Researcher: The target is a gamma-glutamyl-gamma-aminobutyrate hydrolase family protein from Bacillota: MKCAGIIGRLEDFEDQKKWFVNASYVKAIEALGWSIYPIVSNTSLIHALTICDCLIIPGGYDVQGYYVQEEKRAECTYYASMMDHFDFIVLDAFVKQKKPILGICRGIQIINLYFHGSLLTHMNEKTHAKNHMHSIYFASGSVLTQLYQTPCIVNSYHHQVIGKLGDDLQSLGYSEEMYVEAIAHKKLPILGVQWHPEKMDDDQILPYFFDILCA

The starting nanobody, numbered sequentially rather than by an antibody scheme, is: QVQLVESGGGSVQAGGSLRLSCVASGDDIRKYIMGWFRQAPGKEREGVAALLPRLDSTYYADSVKGRFTVSLDNAKNTVYLQMNSLKPEDTALYYCAANGVYQGGFLDPDDYDYWGQGTQVTVSA

Computed backbone of the complex, before any changes:
């Protein structure tokens, strides 16, 4: 059975820490004939490296330590450094195994930082605020132009955007403001998108990743 | 790993046609994005056409759209580039290339890991 590792997210709930995976990822991935394996610890990572065929880095809280503290949400501060560190540990392990990797929302940002890129705070852009839709223009000659007509309308859930692209990464698409919204590694099967394909009815990113990059 | 051998180059007068072939061995050509590139004297290598078998699609540079057609013969593990209405500007060394990662820019030579030796096309006025 094909198995996708997915990094769990950590949240405080009523004085307890809980690891979770949003149900939208489970539903979308299982609809493609894949099982999921939550990665929530070093021991689950060790096992995941033996049984998982690919890695999903899901969305989450803003990446800390790379931005001015403009976010005033307490929940962002509670989890940032621990989740940043764990995401990088898991990402590094899967990169070294040369397994396919998909970064979603926060996940594209983690991938970019791993390859020595940077992030910017996108504090005042209403089109990138929660519950807004915006247009994506795919880079000419990118494989994504074969999956979608351009411009593509996607959901928006982020305050941070990619600044400098990391080493060996290339942009596959841009927002109207020319912020990078999709990336690929030039040599490894690593894909990142800034939007949430797992929440879109006519998504083509997940089928492309699972059926083409993971094949 | 895949190995690629081009053939079918030659000299032709403007307005003429040529058909280039790229025979693959060592692996199934359908696993790859297959690209055709060309390099004119004193110019950088540029992407001409791409075939994406797993997405059932093709792509062409603007300079050749409507004149060139890329196709695949699965039985012969071969990609063709049919070149019609040739112009002197099409004179170049033509390369076949394969991209096994199946992502990135499919007209960018840096995304391709496997290359043929090239076949010369000369179009006289």
């Amino acid at each position: 059975m094909k198995c996708a590792g997915i990094i769990g997210r950590l949240e405080d709930f009523e004085d307890q820490k809980k690891w979770f995976v949003n149900a939208s990822y489970v539903k979308a991935i299982e609809a493609l004939g894949w099982s999921i394996y939550p990665i929530v610890s070093n021991t689950s990572l060790i096992h995941a490296l033996t049984i998982c065929d690919c890695l999903i880095i899901p969305g989450g809280y803003d990446v800390q330590g790379y931005y001015v503290q403009e976010e005033k949400r307490a929940e962002c501060t509670y989890y940032a450094s621990m989740m940043d560190h764990f995401d990088f540990i898991v990402l590094d392990a899967f990169v070294k195994q040369k397994k396919p990797i998909l970064g979603i929302c926060r996940g594209i940002q983690i991938i970019n930082l791993y390859f020595h890129g940077s992030l910017l705070t996108h504090m005042n852009e209403k089109t990138h605020a929660k519950n807004h839709m915006h247009s994506i223009y795919f880079a000419s000659g990118s494989v994504l132009t074969q999956l979608y007509q351009t411009p593509c309308i996607v959901n928006s859930y982020h305050h941070q955007v990619i600044g400098k692209l990391g080493d060996d990464l290339q942009s596959l698409g841009y927002s109207e403001e020319m912020y990078v919204e999709a990336i690929a590694h030039k040599k490894l099967p690593i894909l990142g998108v800034q939007w949430h394909p797992e929440k879109m009815d006519d998504d083509q990113i997940l089928p492309y990743f699972f059926d083409i990059l993971c094949a | 790993q895949v190995q690629l051998v081009e053939s079918g180059g030659g000299s032709v007068q403007a307005g003429g046609s040529l058909r280039l072939s790229c025979v693959a061995s060592g692996d199934d050509i359908r696993k790859y994005i297959m690209g055709w590139f060309r390099q004119a004297p004193g110019k950088e290598r540029e992407g001409v056409a791409a075939l994406l078998p797993r997405l059932d699609s093709t792509y062409y540079a603007d300079s050749v759209k409507g004149r060139f057609t890329v196709s695949l013969d699965n039985a012969k593990n071969t990609v063709y580039l049919q070149m019609n209405s040739l112009k002197p500007e099409d004179t170049a060394l033509y390369y076949c290339a394969a991209n096994g990662v199946y992502q990135g820019g499919f007209l960018d030579p840096d995304d391709y890991d496997y290359w043929g030796q090239g076949t010369q096309v000369t179009v006289s006025a």

Modeller: Every structure and effect on binding described here is predicted by a model, not measured in a laboratory.

Researcher: Will T58Y let the binder engage the target more strongly?

Modeller: No, far less strongly, by prediction. T58 in CDR2 only grazes target Q146, yet with tyrosine the mutant has no reliable pose. That slight contact doesn't explain the loss.

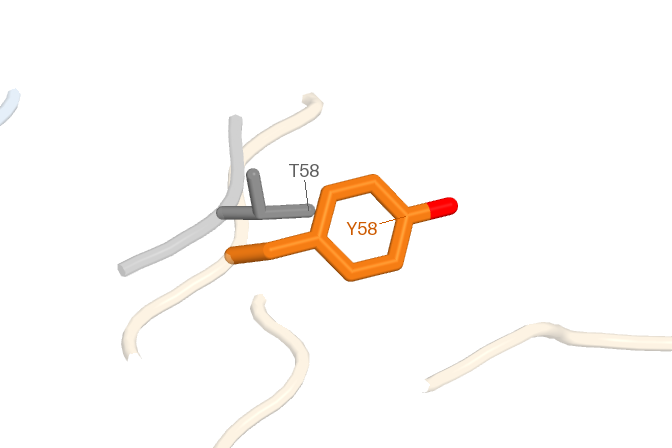
Binder edit T58Y, with the old side chain gray and the new orange; target residues, blue in other close-ups, are too distant to draw. Here and below, any dashes link polar atoms that lie close in one sampled model; some don't hold up in repeat predictions, and the text doesn't count them.

Researcher: Is I33L+G105L favourable or unfavourable for binding?

Modeller: Favourable in the prediction, making this the best design so far. Position 33 in CDR1 has no steady contact either way. In CDR3, L105 keeps glycine's backbone hydrogen bond to target Q170 and adds packing against target S142 and Q170. Binder Y59 also gains contacts with target G141. The added packing plausibly helps, though neither edit is isolated.

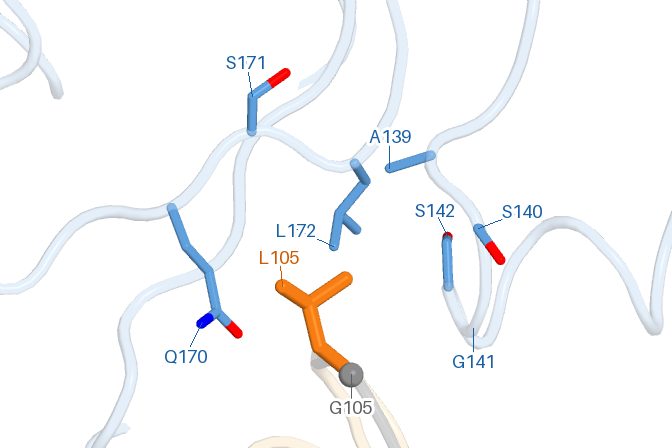
G105L near target S142, Q170 and L172.

Researcher: Good or bad for binding: Y59W?

Modeller: Very bad, as modelled. Y59 in CDR2 hydrogen-bonds to target S140 and the G141 backbone, and rests against G141. The mutant cannot be placed confidently, perhaps because tryptophan is bulkier and lacks the hydroxyl.

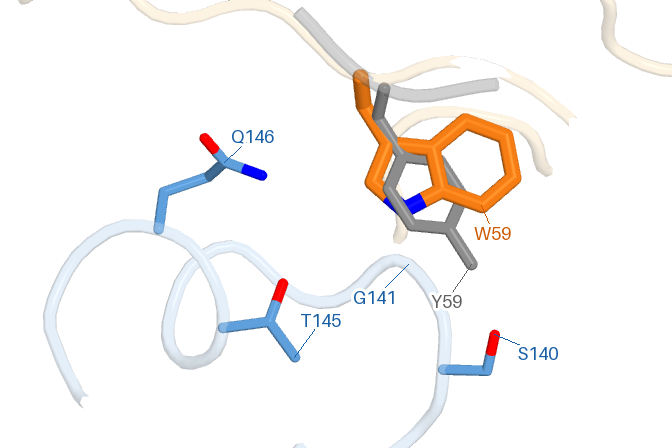
Y59W near target S140 and G141.

Researcher: Could you say whether Y102F+L105W is a favourable change?

Modeller: No, it is predicted to be strongly unfavourable. Binder Y102 touches target Y208 and I212, and L105 lies against target S142 and Q170, but the mutant finds no convincing pose. Tryptophan may be too large here, although either edit could contribute.

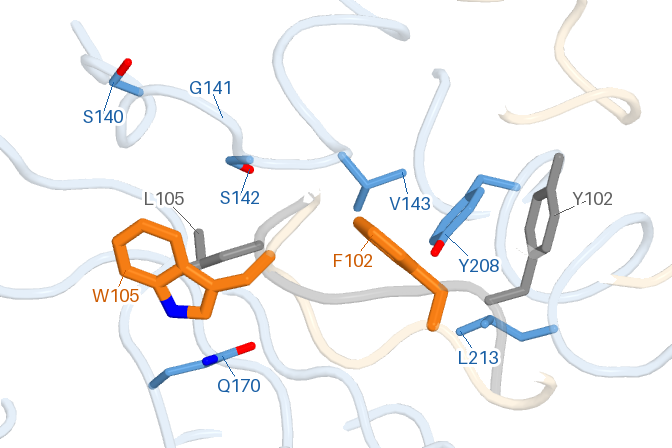
Y102F+L105W laid onto the earlier pose, near target S142, Q170 and Y208.

Researcher: Say whether S57H raises binding.

Modeller: It doesn't; predicted binding falls sharply. S57 in CDR2 hydrogen-bonds to target Q146, and with histidine the pose becomes uncertain. A ring may not fit where the small hydroxyl does.

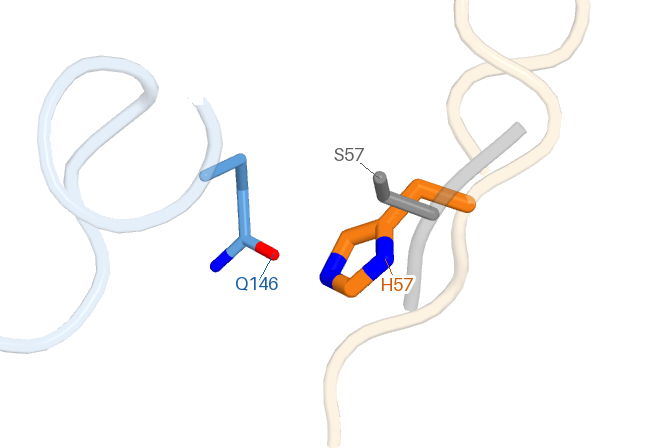
S57H beside target Q146.

Researcher: Will D111I make the binder engage more strongly?

Modeller: Yes, far more strongly in the model, and it is carried forward. This CDR3 position trades a hydrogen bond to target Q170 for packing against target K186, whose long hydrocarbon stem probably suits isoleucine. Binder D108 takes over bonding to Q170, and the backbone of binder Y112 bonds to target K187.

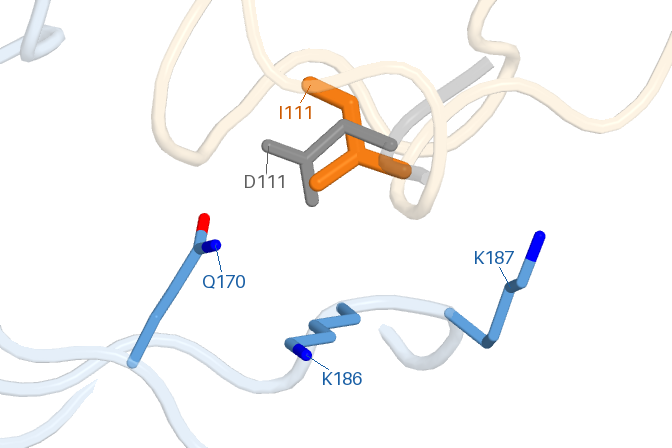
D111I near target Q170, K186 and K187.

Researcher: State whether S57T+Y59K+F106W is favourable or unfavourable.

Modeller: Highly unfavourable, by prediction. In CDR3, F106 makes a backbone hydrogen bond with target G141 and covers G141, S142, V143 and Q146. Binder S57 and Y59 hold the same stretch. Changing all three leaves no dependable pose and no single culprit.

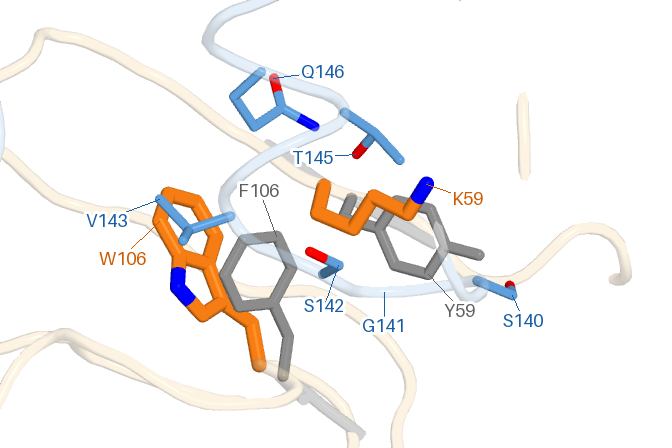
Y59K+F106W near target S140, G141, V143 and Q146.

Researcher: Good or bad: R54S+L105R+D108Y?

Modeller: Bad, with a large predicted loss. R54 in CDR2 holds target I212, L105 lies against target S142, Q170 and L172, and binder D108 bonds to Q170. The mutant has no trustworthy pose, so which change matters is unclear.

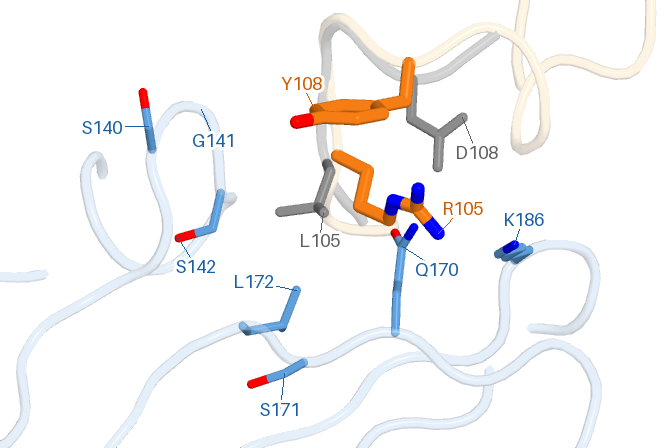
L105R+D108Y laid onto the earlier pose, near target S142, Q170 and L172.

Researcher: Is L55I+L105H a favourable change?

Modeller: No, predicted binding is far worse. In CDR2, I55 keeps leucine's contact with target I212 and adds Q146. H105 gains a hydrogen bond to the target S171 backbone but loses target L172. Burying a polar ring may cost more than that bond returns, though the edits aren't separated.

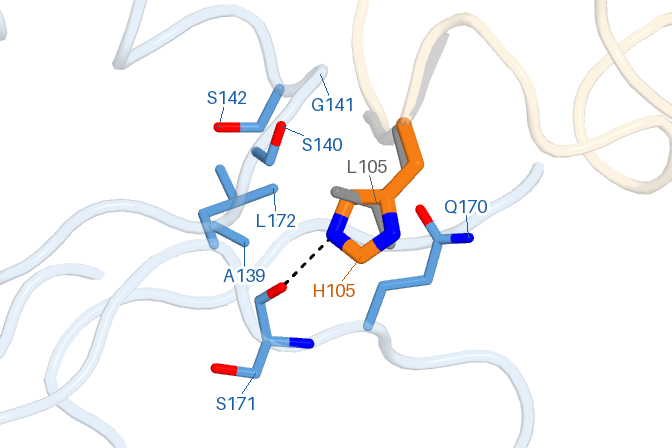
L105H near target Q170, S171 and L172.

Researcher: Does Q103L raise binding?

Modeller: It does in the prediction, and it joins the best design so far. Q103 in CDR3 touches target A184 and L213 and hydrogen-bonds to the L188 and I190 backbones. Leucine gives up those bonds but adds packing with target P189, I190 and L191. This largely nonpolar pocket apparently prefers a nonpolar occupant.

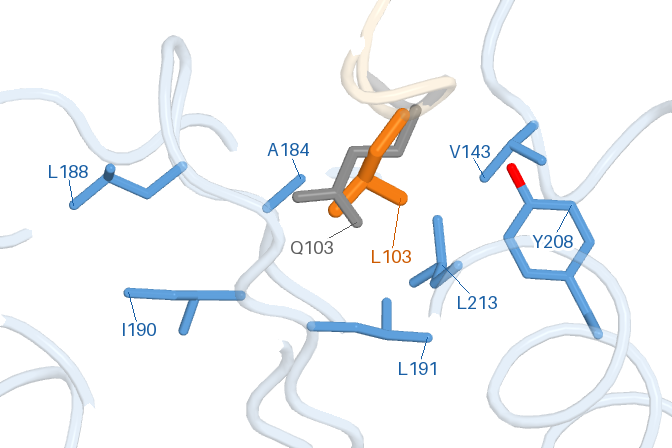
Q103L among target A184, I190, L191 and L213.

Researcher: Will R54M+F106V strengthen engagement?

Modeller: No, predicted binding is about as strong, so neither is kept. M54 still touches target I212 but loses arginine's bonds to the D211 and I212 backbones. V106 retains target G141 and V143 while losing S142 and Q146. New packing elsewhere, binder S57 on target Q146 and binder L103 on target Y208, may compensate.

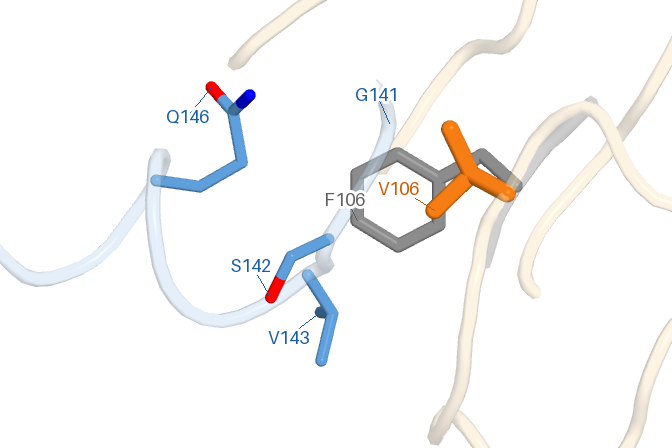
F106V near target G141, S142, V143 and Q146.

Researcher: Is D28T favourable or unfavourable?

Modeller: Neither; it looks neutral in the model and is left out. Neither side chain at this CDR1 position makes lasting contact with the target.

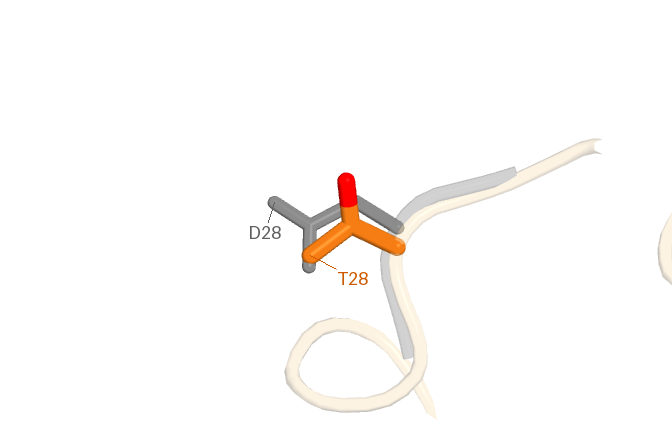
D28T, with no target residue close enough to draw.

Researcher: Good or bad for binding: V101T+Y102F?

Modeller: Bad, as computed. Position 101 still touches target L188 and P189, and 102 keeps target Y208 and I212. However, binder G104 loses its backbone bond to target V143, and binder L105 loses target L172. The pair may subtly shift CDR3.

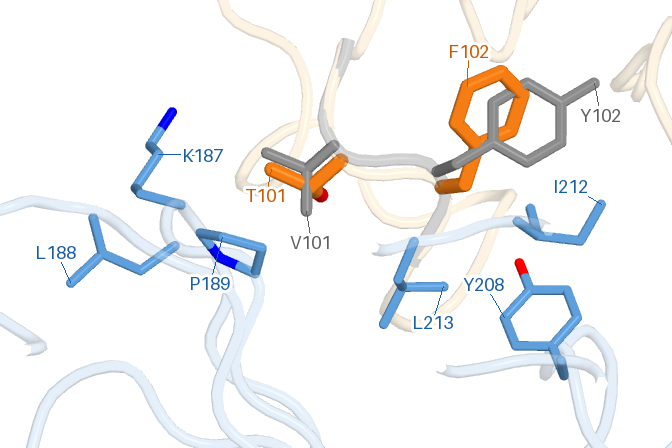
V101T+Y102F near target L188, P189, Y208 and I212.

Researcher: Could you say whether D110E is favourable?

Modeller: It is predicted to be neutral, so D110 stays in CDR3. Both acids form a salt bridge with target K186 and a backbone hydrogen bond to K187. Glutamate's extra packing against K186 brings no evident benefit.

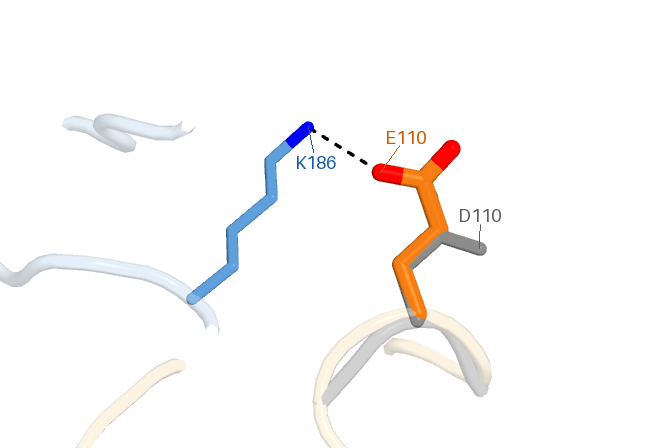
D110E beside target K186.

Researcher: Say whether L52S raises binding.

Modeller: It doesn't; it lowers predicted binding. L52 in CDR2 just brushes target Q146, and serine makes no steady contact. Binder L103 gains target Y208, but binder R54 loses its bond to target D211, and binder F106 loses target S142. Leucine may help position the contacting residues.

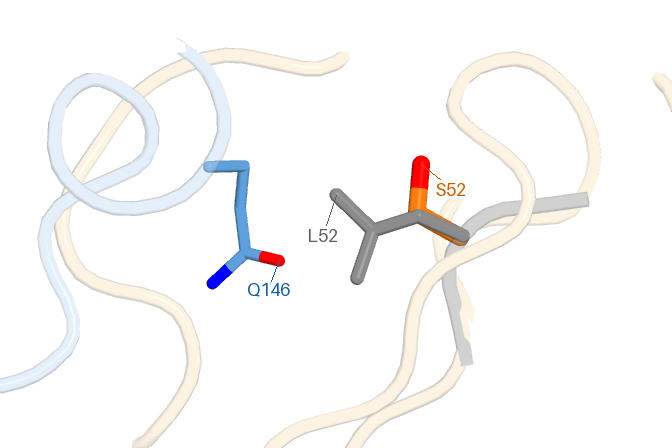
L52S near target Q146.

Researcher: Will N99R+Y102P+F106L let the binder engage more strongly?

Modeller: Yes, more strongly by prediction, and all three CDR3 edits are kept. N99 has no steady contact, whereas arginine lies against target K187 and bonds to the H185, K186 and L188 backbones, whose carbonyls likely suit its hydrogen-bond donors. P102 keeps target Y208 and I212 and adds L213. L106 retains the backbone bond to target G141 but packs only against V143 and Q146. Elsewhere, binder L103 swaps target I190 for Y208, and binder Y59 loses its bond to target S140. No edit can be credited alone.

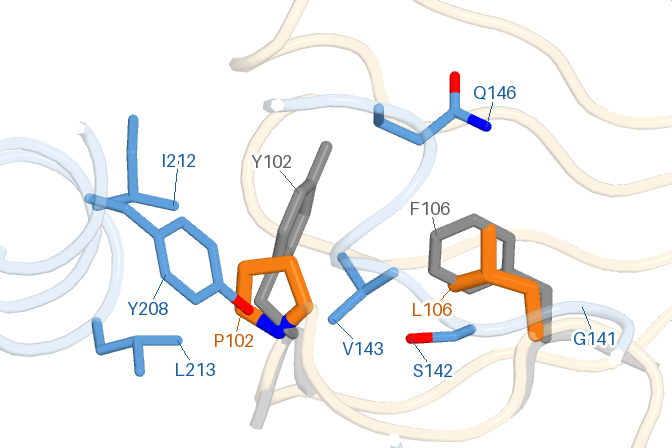
Y102P+F106L near target V143, Q146, I212 and L213.

Researcher: State whether S57T alone is favourable or unfavourable.

Modeller: Neither; predicted binding is flat, so serine stays. Both residues touch and hydrogen-bond to target Q146, suggesting that a small hydroxyl side chain suffices.

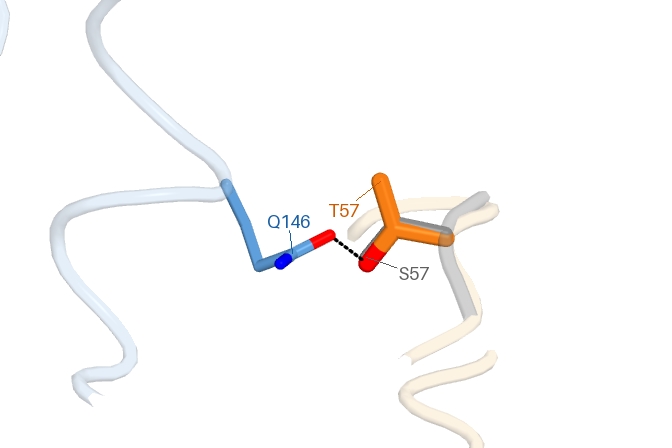
S57T beside target Q146.

Researcher: Which design is best overall?

Modeller: The one carrying I33L+N99R+Y102P+Q103L+G105L+F106L+D111I. It has a confidently modelled interface and is predicted to bind far better than the start: QVQLVESGGGSVQAGGSLRLSCVASGDDIRKYLMGWFRQAPGKEREGVAALLPRLDSTYYADSVKGRFTVSLDNAKNTVYLQMNSLKPEDTALYYCAARGVPLGLLLDPDIYDYWGQGTQVTVSA

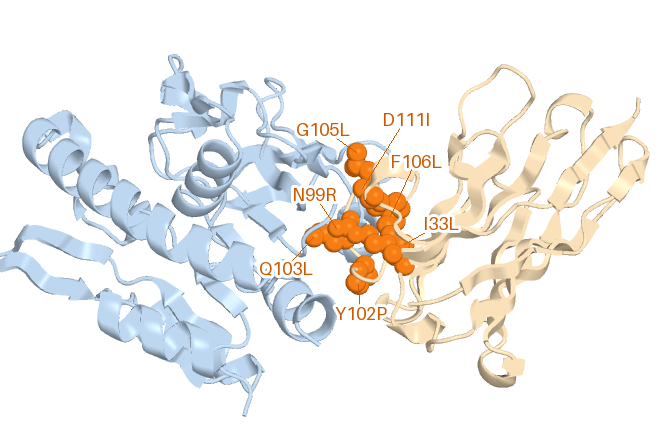
The final complex, with the target pale blue, the binder pale orange and side chains that differ from the start as orange spheres.

Researcher: What does this target want from a binder?

Modeller: The predictions favour an interface led by aliphatic side chains in CDR3. The clearest cases are L103, in the pocket lined by target A184, P189, L191, Y208 and L213, and I111 against target K186. Combined edits also support L105 against target S142, Q170 and L172, and R99 reaching the target backbone around K186, together with P102 and L106.

Polar contacts surround that packing. The binder's backbone bonds to the target at 102 and 104 to 106, binder D108 bonds to target Q170, and binder D113 pairs with target K187. In CDR2, the predictions favour leucine at 52, a small hydroxyl at 57 for target Q146, and tyrosine at 59 against target G141.

They disfavour larger rings at binder positions 57 to 59, the V101T+Y102F pair, and every mutant replacing L105 with an aromatic or charged residue, though each of those carries other edits too.